# Nanobody substitutions against a Brevundimonas HigA antitoxin

The site on this HigA family addiction module antitoxin from an unclassified Brevundimonas mixes oily and charged side chains across helices and loops. A binder had to cover the former without stranding the latter away from water. All structures and binding effects described here were computed, not measured.

Target: MKQHRADPIPWDGDYSRFSRPLAHPGEHLRLDYLPEFKLDAQALSRALGLSDDSLVQMLLNEQLSVSLDLASKLGVVFGTSTEYWLNLQASHDQSVVALKHRP

Starting nanobody: QVQLVESGGGSVQAGGSLRLSCAASGNTRYLNIMGWFRQGPGKEREGVASILTSDGSTYYTDSVKGRFTISQDNAKNTIYLQMNSLKPEDTAMYFCAGKDLGGHGSSSGGGTNYWGRGTQVTVSS

Co-folded model of the target and the binder:
Amino acid sequence: MKQHRADPIPWDGDYSRFSRPLAHPGEHLRLDYLPEFKLDAQALSRALGLSDDSLVQMLLNEQLSVSLDLASKLGVVFGTSTEYWLNLQASHDQSVVALKHRP
Amino acid sequence: QVQLVESGGGSVQAGGSLRLSCAASGNTRYLNIMGWFRQGPGKEREGVASILTSDGSTYYTDSVKGRFTISQDNAKNTIYLQMNSLKPEDTAMYFCAGKDLGGHGSSSGGGTNYWGRGTQVTVSS
Repeated sequence: MKQHRADPIPWDGDYSRFSRPLAHPGEHLRLDYLPEFKLDAQALSRALGLSDDSLVQMLLNEQLSVSLDLASKLGVVFGTSTEYWLNLQASHDQSVVALKHRP
Repeated sequence: QVQLVESGGGSVQAGGSLRLSCAASGNTRYLNIMGWFRQGPGKEREGVASILTSDGSTYYTDSVKGRFTISQDNAKNTIYLQMNSLKPEDTAMYFCAGKDLGGHGSSSGGGTNYWGRGTQVTVSS
């Protein structure tokens, strides 16, 4: 993999140096997307086609990983790509693993 | 979006000191890493120092260790580069940079890099 020489150290994704995991997709929803779109958990659940808000509450509490299906639905509601949500989840997961394997 | 504005550049004699500032504005809560790059005459841009915004951990390229100090304020919207014992080799355009590993500005959700316009530092012998 080519490394852009201009990146600062540890710019190239060494998550083991972080003191905390990267933001879970639920944090992005809670702090940015729900306020910007004027949605609460029930309204988002209805927009996602869900029968109640339990799944959204789990996501907002960071107790649920974003699946391909959920990522697709979130993309439709918020005008993002499906990959946007999947990559947020992957970055969070990678950072959690990296922190657990610190000596 | 995020905007980064550097200040504090200037001319100084070898052995002198300068302090650079970089103010970040916009949606800064997801800037996971901030740092300084420099590009000297006829050289490629290189990383100088970086800081993890979550806990303040710092990293330096070898040529500036012990002479330069990166720091952030309590609001975490501004970083600084204290440059001591300056050498002519430190002459460069210094750029503030920030990275949002969550990729808010990327169509694929990968990391997003933000750059300032740069501030000139000139160290005379």

Numbering is sequential along each chain rather than following an antibody scheme. Substitutions were always in the binder, and each trial was built on and compared with the baseline, the best design up to that point.

## I33Y and K99L

I33 in CDR1 and K99 in CDR3 had no assignable contacts, since the starting design could not be placed reliably. Once they became tyrosine and leucine, predicted binding weakened. The variant had no reliable placement either, so contacts offered no explanation.

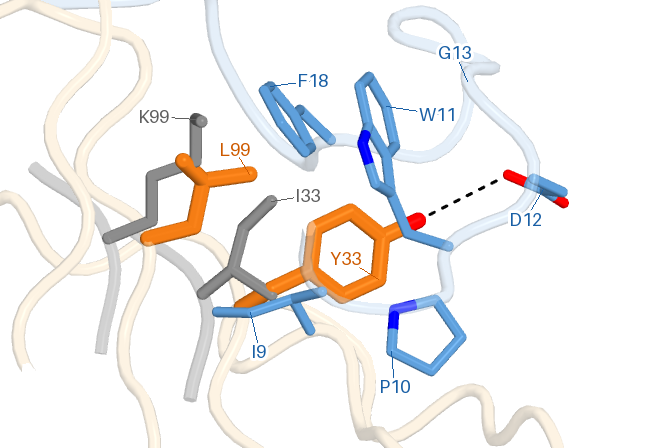
I33Y and K99L near target W11, D12 and F18, with old side chains gray, new ones orange and target residues blue. These views use one predicted model apiece and draw its polar contacts as dashes; the discussion ignores those that don't recur across predictions.

## Y30N, G109N and N113I

This trial changed Y30 in CDR1 and G109 and N113 in CDR3, all without known partners. The predicted verdict was a loss. The binding mode stayed uncertain, leaving the cause open.

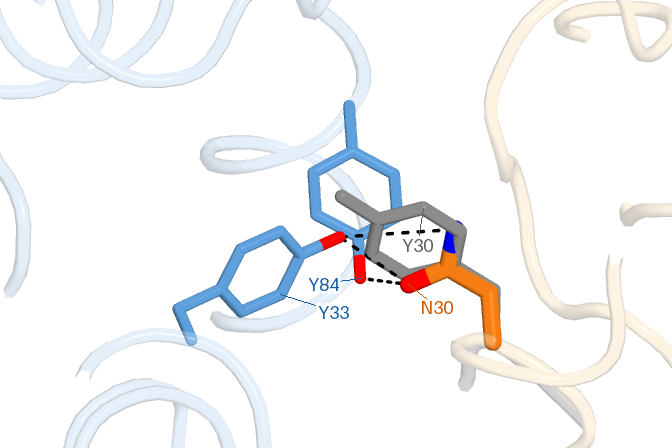
Y30N near target Y33 and Y84, with the old binder overlaid on the new pose.

## Y30W and G110W

Tryptophans replaced Y30 and CDR3's G110, neither yet positioned on the target. As modelled, the pair was a gain for binding and became the baseline. A well-defined complex appeared: W30 lay against target A23, E27, H28, L31 and D32, hydrogen-bonding to D32, while W110 rested on target N87 and A90. Two broad rings probably anchored separate helical patches, though their shares were not separated.

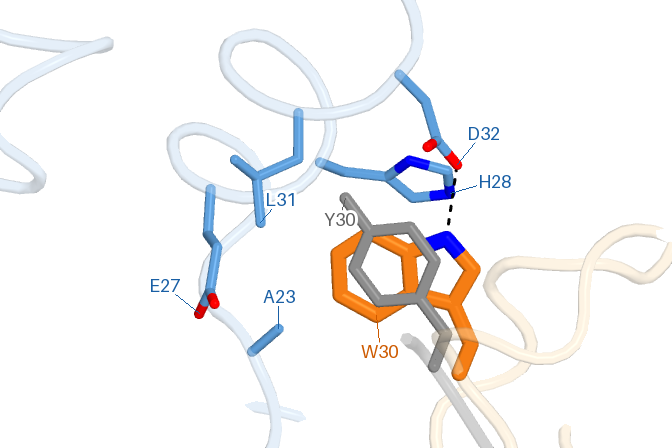
Y30W with target A23, E27, H28, L31 and D32.

## S50R, L101W and S106G

S50 in CDR2 grazed target I9 and P10. In CDR3, L101 contacted target G13, Y15, F18 and L22, and S106 brushed target Y84. With all three substitutions, the predicted interaction strengthened, and they were kept.

W101 covered target Y15, F18 and L22, a hydrophobic cluster plausibly suited to a larger ring. R50 reached target I9 and W11 and hydrogen-bonded to the P10 backbone, despite the like charge of R17 nearby. G106 made no lasting contact. Binder K99 gained a salt bridge to target D12, and G109 a backbone hydrogen bond to target S91, while binder N32 and H104 lost contacts.

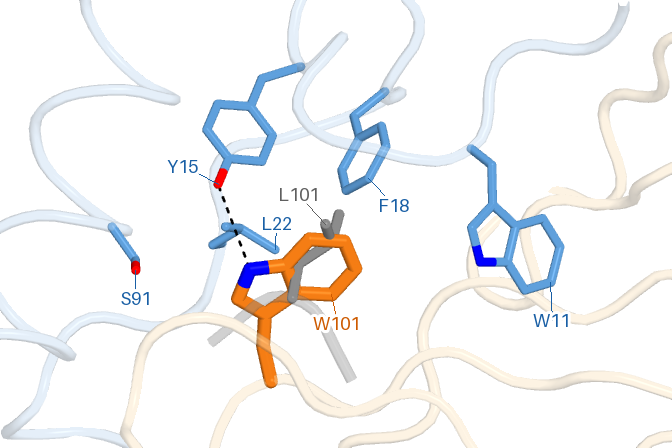
L101W with target Y15, F18 and L22, with the old binder overlaid on the new pose.

## L52V and H104Y

CDR2's L52 leaned on target F18, and CDR3's H104 on target Y33. The computed verdict on valine and tyrosine there was a loss. V52 still touched F18, and Y104 spread over target D32, Y33, E36 and F37, so the contacts did not explain the decline.

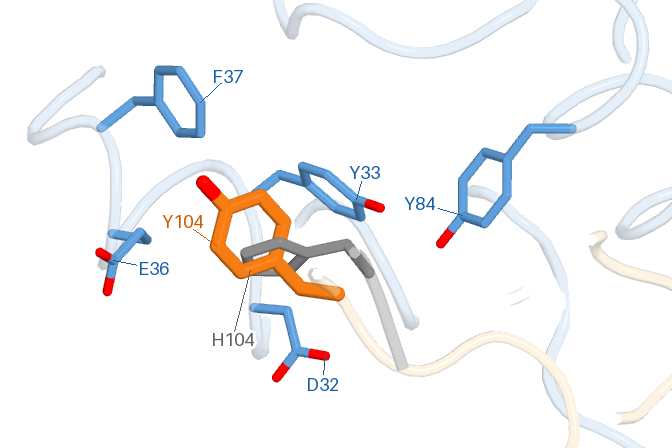
H104Y with target D32, Y33, E36 and F37.

## Y59F and G109A

Y59 in CDR2 sat against target I9 and P10, and the G109 backbone bonded to target S91. Together, the substitutions amounted to a large predicted loss. A109 kept its bond, but the binder shifted: F59 moved to target R17, R50 lost its hold on target I9 and P10, and W110 left target N87. Either the missing hydroxyl or the added methyl could have disturbed the fit.

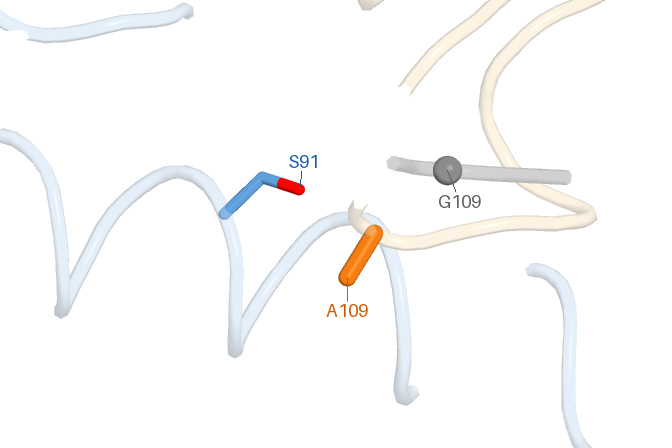
G109A beside target S91, with the old binder overlaid on the new pose.

## R50M, S57N and K99T

R50 held target I9, P10 and W11, CDR2's S57 skimmed target R17, and K99 touched target W11 and paired with D12. Once all three were replaced, modelled binding weakened. The binder moved, with M50 against target P10 and W11, N57 still skimming R17, and T99 lacking a steady partner. Losing the hydrogen bond and salt bridge may have outweighed any relief of charge repulsion.

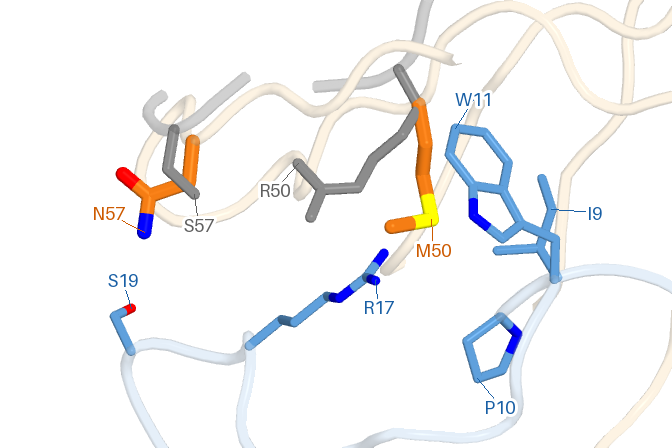
R50M and S57N near target I9, P10, W11 and R17.

## W30Y and W101L

These substitutions restored starting residues where W30 covered the target patch around H28 and W101 covered target Y15, F18 and L22. The predicted verdict was a heavy loss, and no dependable pose remained. Since L101 had been compatible with a defined complex earlier, W30 seemed the likelier anchor.

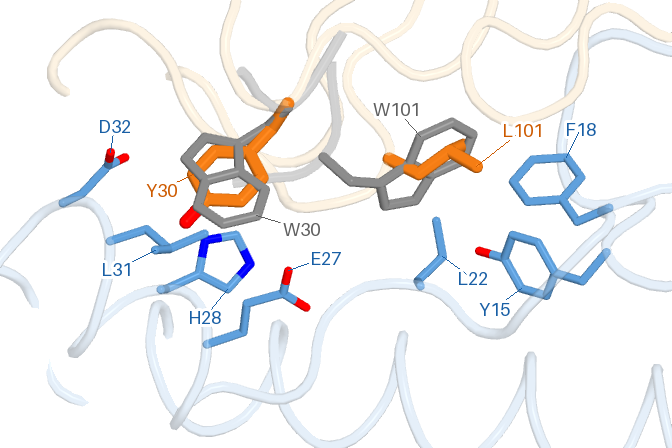
W30Y and W101L near target F18, L22, H28 and D32, with the variant overlaid on the earlier pose.

## S108R and N113I

In CDR3, the S108 backbone hydrogen-bonded to target N87, and N113 to target W11. By prediction, this pair was a major setback for binding. The variant could not be placed with confidence. Isoleucine's side chain cannot hydrogen-bond, and arginine may have crowded the loop, but neither explanation was tested alone.

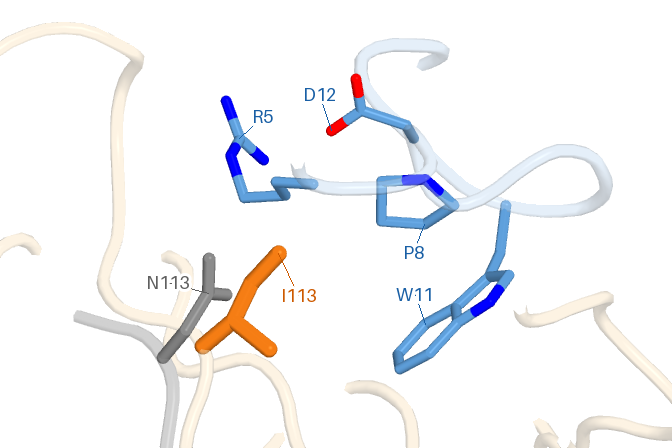
N113I near target R5, P8, W11 and D12.

## Y59W and G109E

Y59 again started against target I9 and P10, and G109 bonded to target S91. Once tryptophan and glutamate were introduced, the predicted interaction weakened sharply. No trustworthy pose survived. Position 109 might tolerate only glycine, although its changes here and with alanine both coincided with losing Y59.

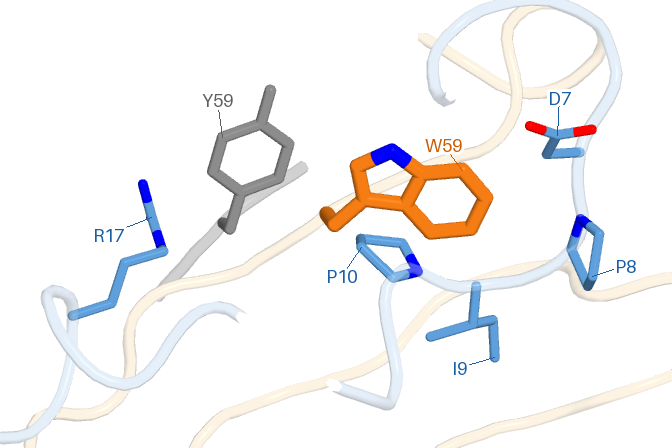
Y59W near target I9, P10 and R17.

## W101Y and G102E

W101 covered target Y15, F18 and L22, while the neighboring G102 backbone bonded to target Y84. The modelled verdict was a large loss. Y101 nevertheless kept those partners and bonded to the target's W11 and G13 backbone, while E102 met target L22, A23 and H28, bonding to the A23 backbone. Binder N27 lost its bond to target D32. Partly burying glutamate's charge may have cost more than the new bonds returned.

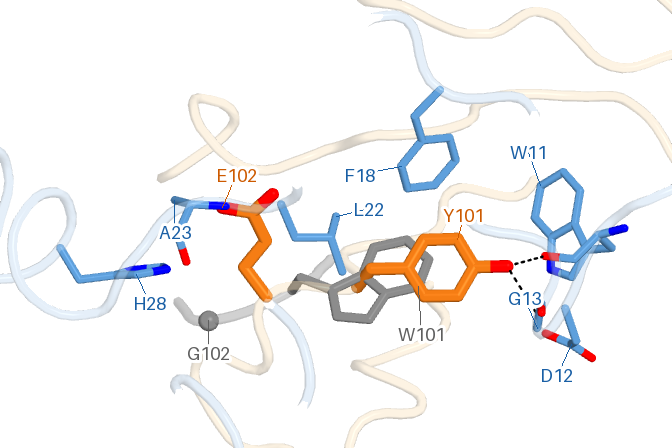
W101Y and G102E with target W11, G13, F18, L22, A23 and H28.

## S54D and H104F

CDR2's S54 hydrogen-bonded to target S19, and H104 rested on target Y33. The pair came out as a predicted gain and joined the baseline. D54 bonded to both the side chain and backbone of S19, as suits a carboxylate. F104 reached target D32, Y33, E36 and F37, just as Y104 had, so the difference from that trial could lie in the hydroxyl or the accompanying substitutions.

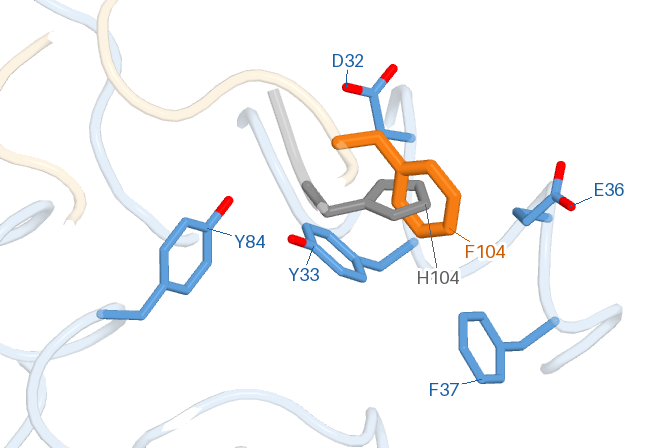
H104F with target D32, Y33, E36 and F37.

## L52V, G98K and F104I

L52 now contacted target R17 and F18, CDR3's G98 just reached target W11, and F104 covered the patch around target Y33. With the three substitutions in place, computed binding fell steeply. The pose became uncertain, perhaps because two contacting side chains shrank while lysine added bulk and charge near W11.

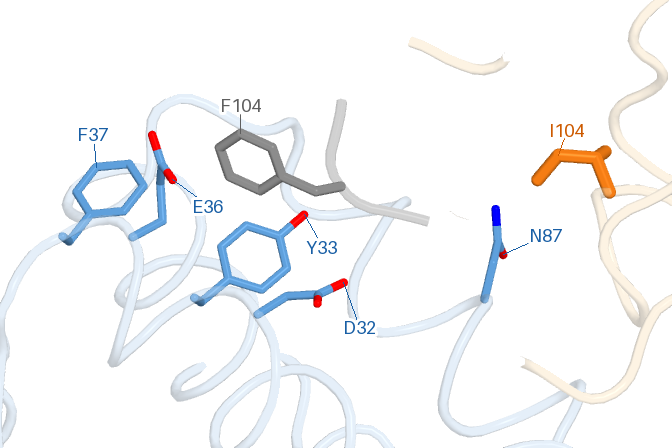
F104I near target D32, Y33, E36 and F37, with the variant overlaid on the earlier pose.

## N32M and S107R

CDR1's N32 touched target F18, and CDR3's S107 grazed target Y84. The predicted verdict was roughly neutral, and the baseline stood. M32 only brushed target L22 and R107 found no stable partner, suggesting that neither longer side chain added much.

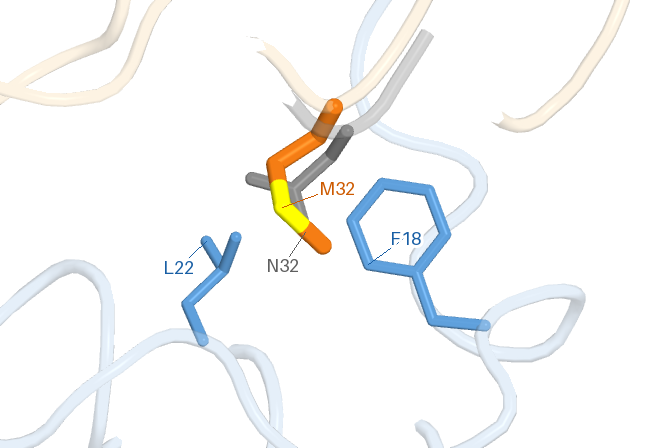
N32M near target F18 and L22.

## L52I and S107R

L52 spanned target R17 and F18, with S107 at the fringe of target Y84. In the model, these substitutions were a loss for binding. I52 retained only F18, and R107 remained marginal. Because S107R had also appeared in a neutral trial, isoleucine was the likelier cause; like valine, it branches nearer the backbone than leucine and may fit less well.

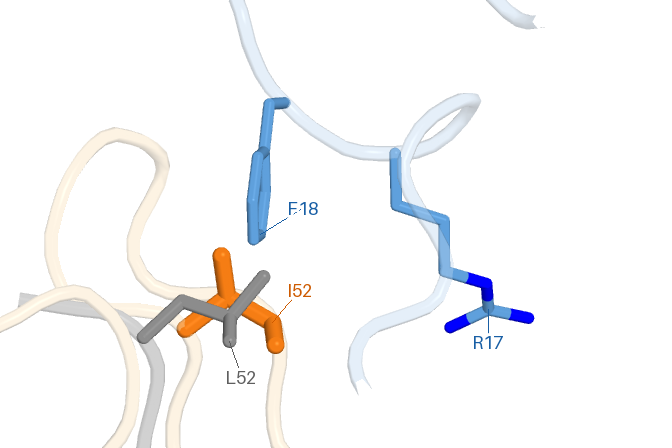
L52I with target R17 and F18.

## G35W and S108N

CDR1's G35 scarcely met target W11, and the S108 backbone bonded to target N87. Once both were substituted, the predicted interaction strengthened, and they were retained. W35 pressed against W11, while N108 preserved the backbone bond. The new ring plausibly filled space beside W11, although binder F37 and A97 lost contact with it, and Y59 left target P10.

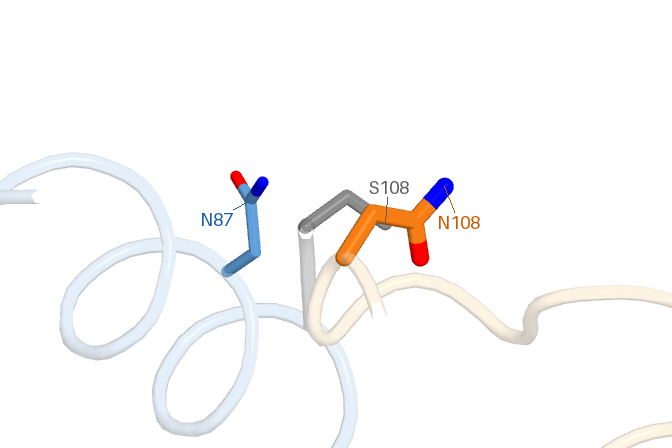
S108N beside target N87.

## The resulting design

The best design carried Y30W, G35W, S50R, S54D, L101W, H104F, S106G, S108N and G110W. It had a confidently modelled interface and was predicted to bind far better than the start.

Final nanobody: QVQLVESGGGSVQAGGSLRLSCAASGNTRWLNIMWWFRQGPGKEREGVARILTDDGSTYYTDSVKGRFTISQDNAKNTIYLQMNSLKPEDTAMYFCAGKDWGGFGGSNGWGTNYWGRGTQVTVSS

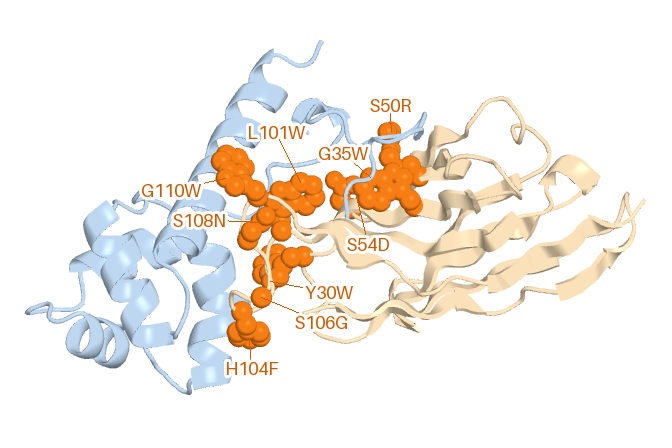
The whole final complex, with the target pale blue, the binder pale orange and side chains differing from the start as orange spheres.

## What the predictions favored

The predictions favored large aromatic side chains on separate target patches: binder W30 around H28 and L31, W101 on Y15, F18 and L22, F104 around Y33, W110 along N87 to Q94, and W35 on W11. Binder L52 and I33 added aliphatic cover for target F18, R50 and Y59 met target I9, and K99 lay against target W11.

Polar partners completed the modelled interface. Binder N27, R29 and W30 engaged target D32, binder D54 bonded to target S19, and the backbone at 108 and 109 bonded to target N87 and S91.

The predictions argued against valine or isoleucine at binder position 52, smaller residues at 30 and 101, replacing K99, Y59 or N113, and adding side chains at G98, G102 or G109. Every trial combined substitutions, so these preferences remained inferences, and extra contacts alone did not ensure better predicted binding.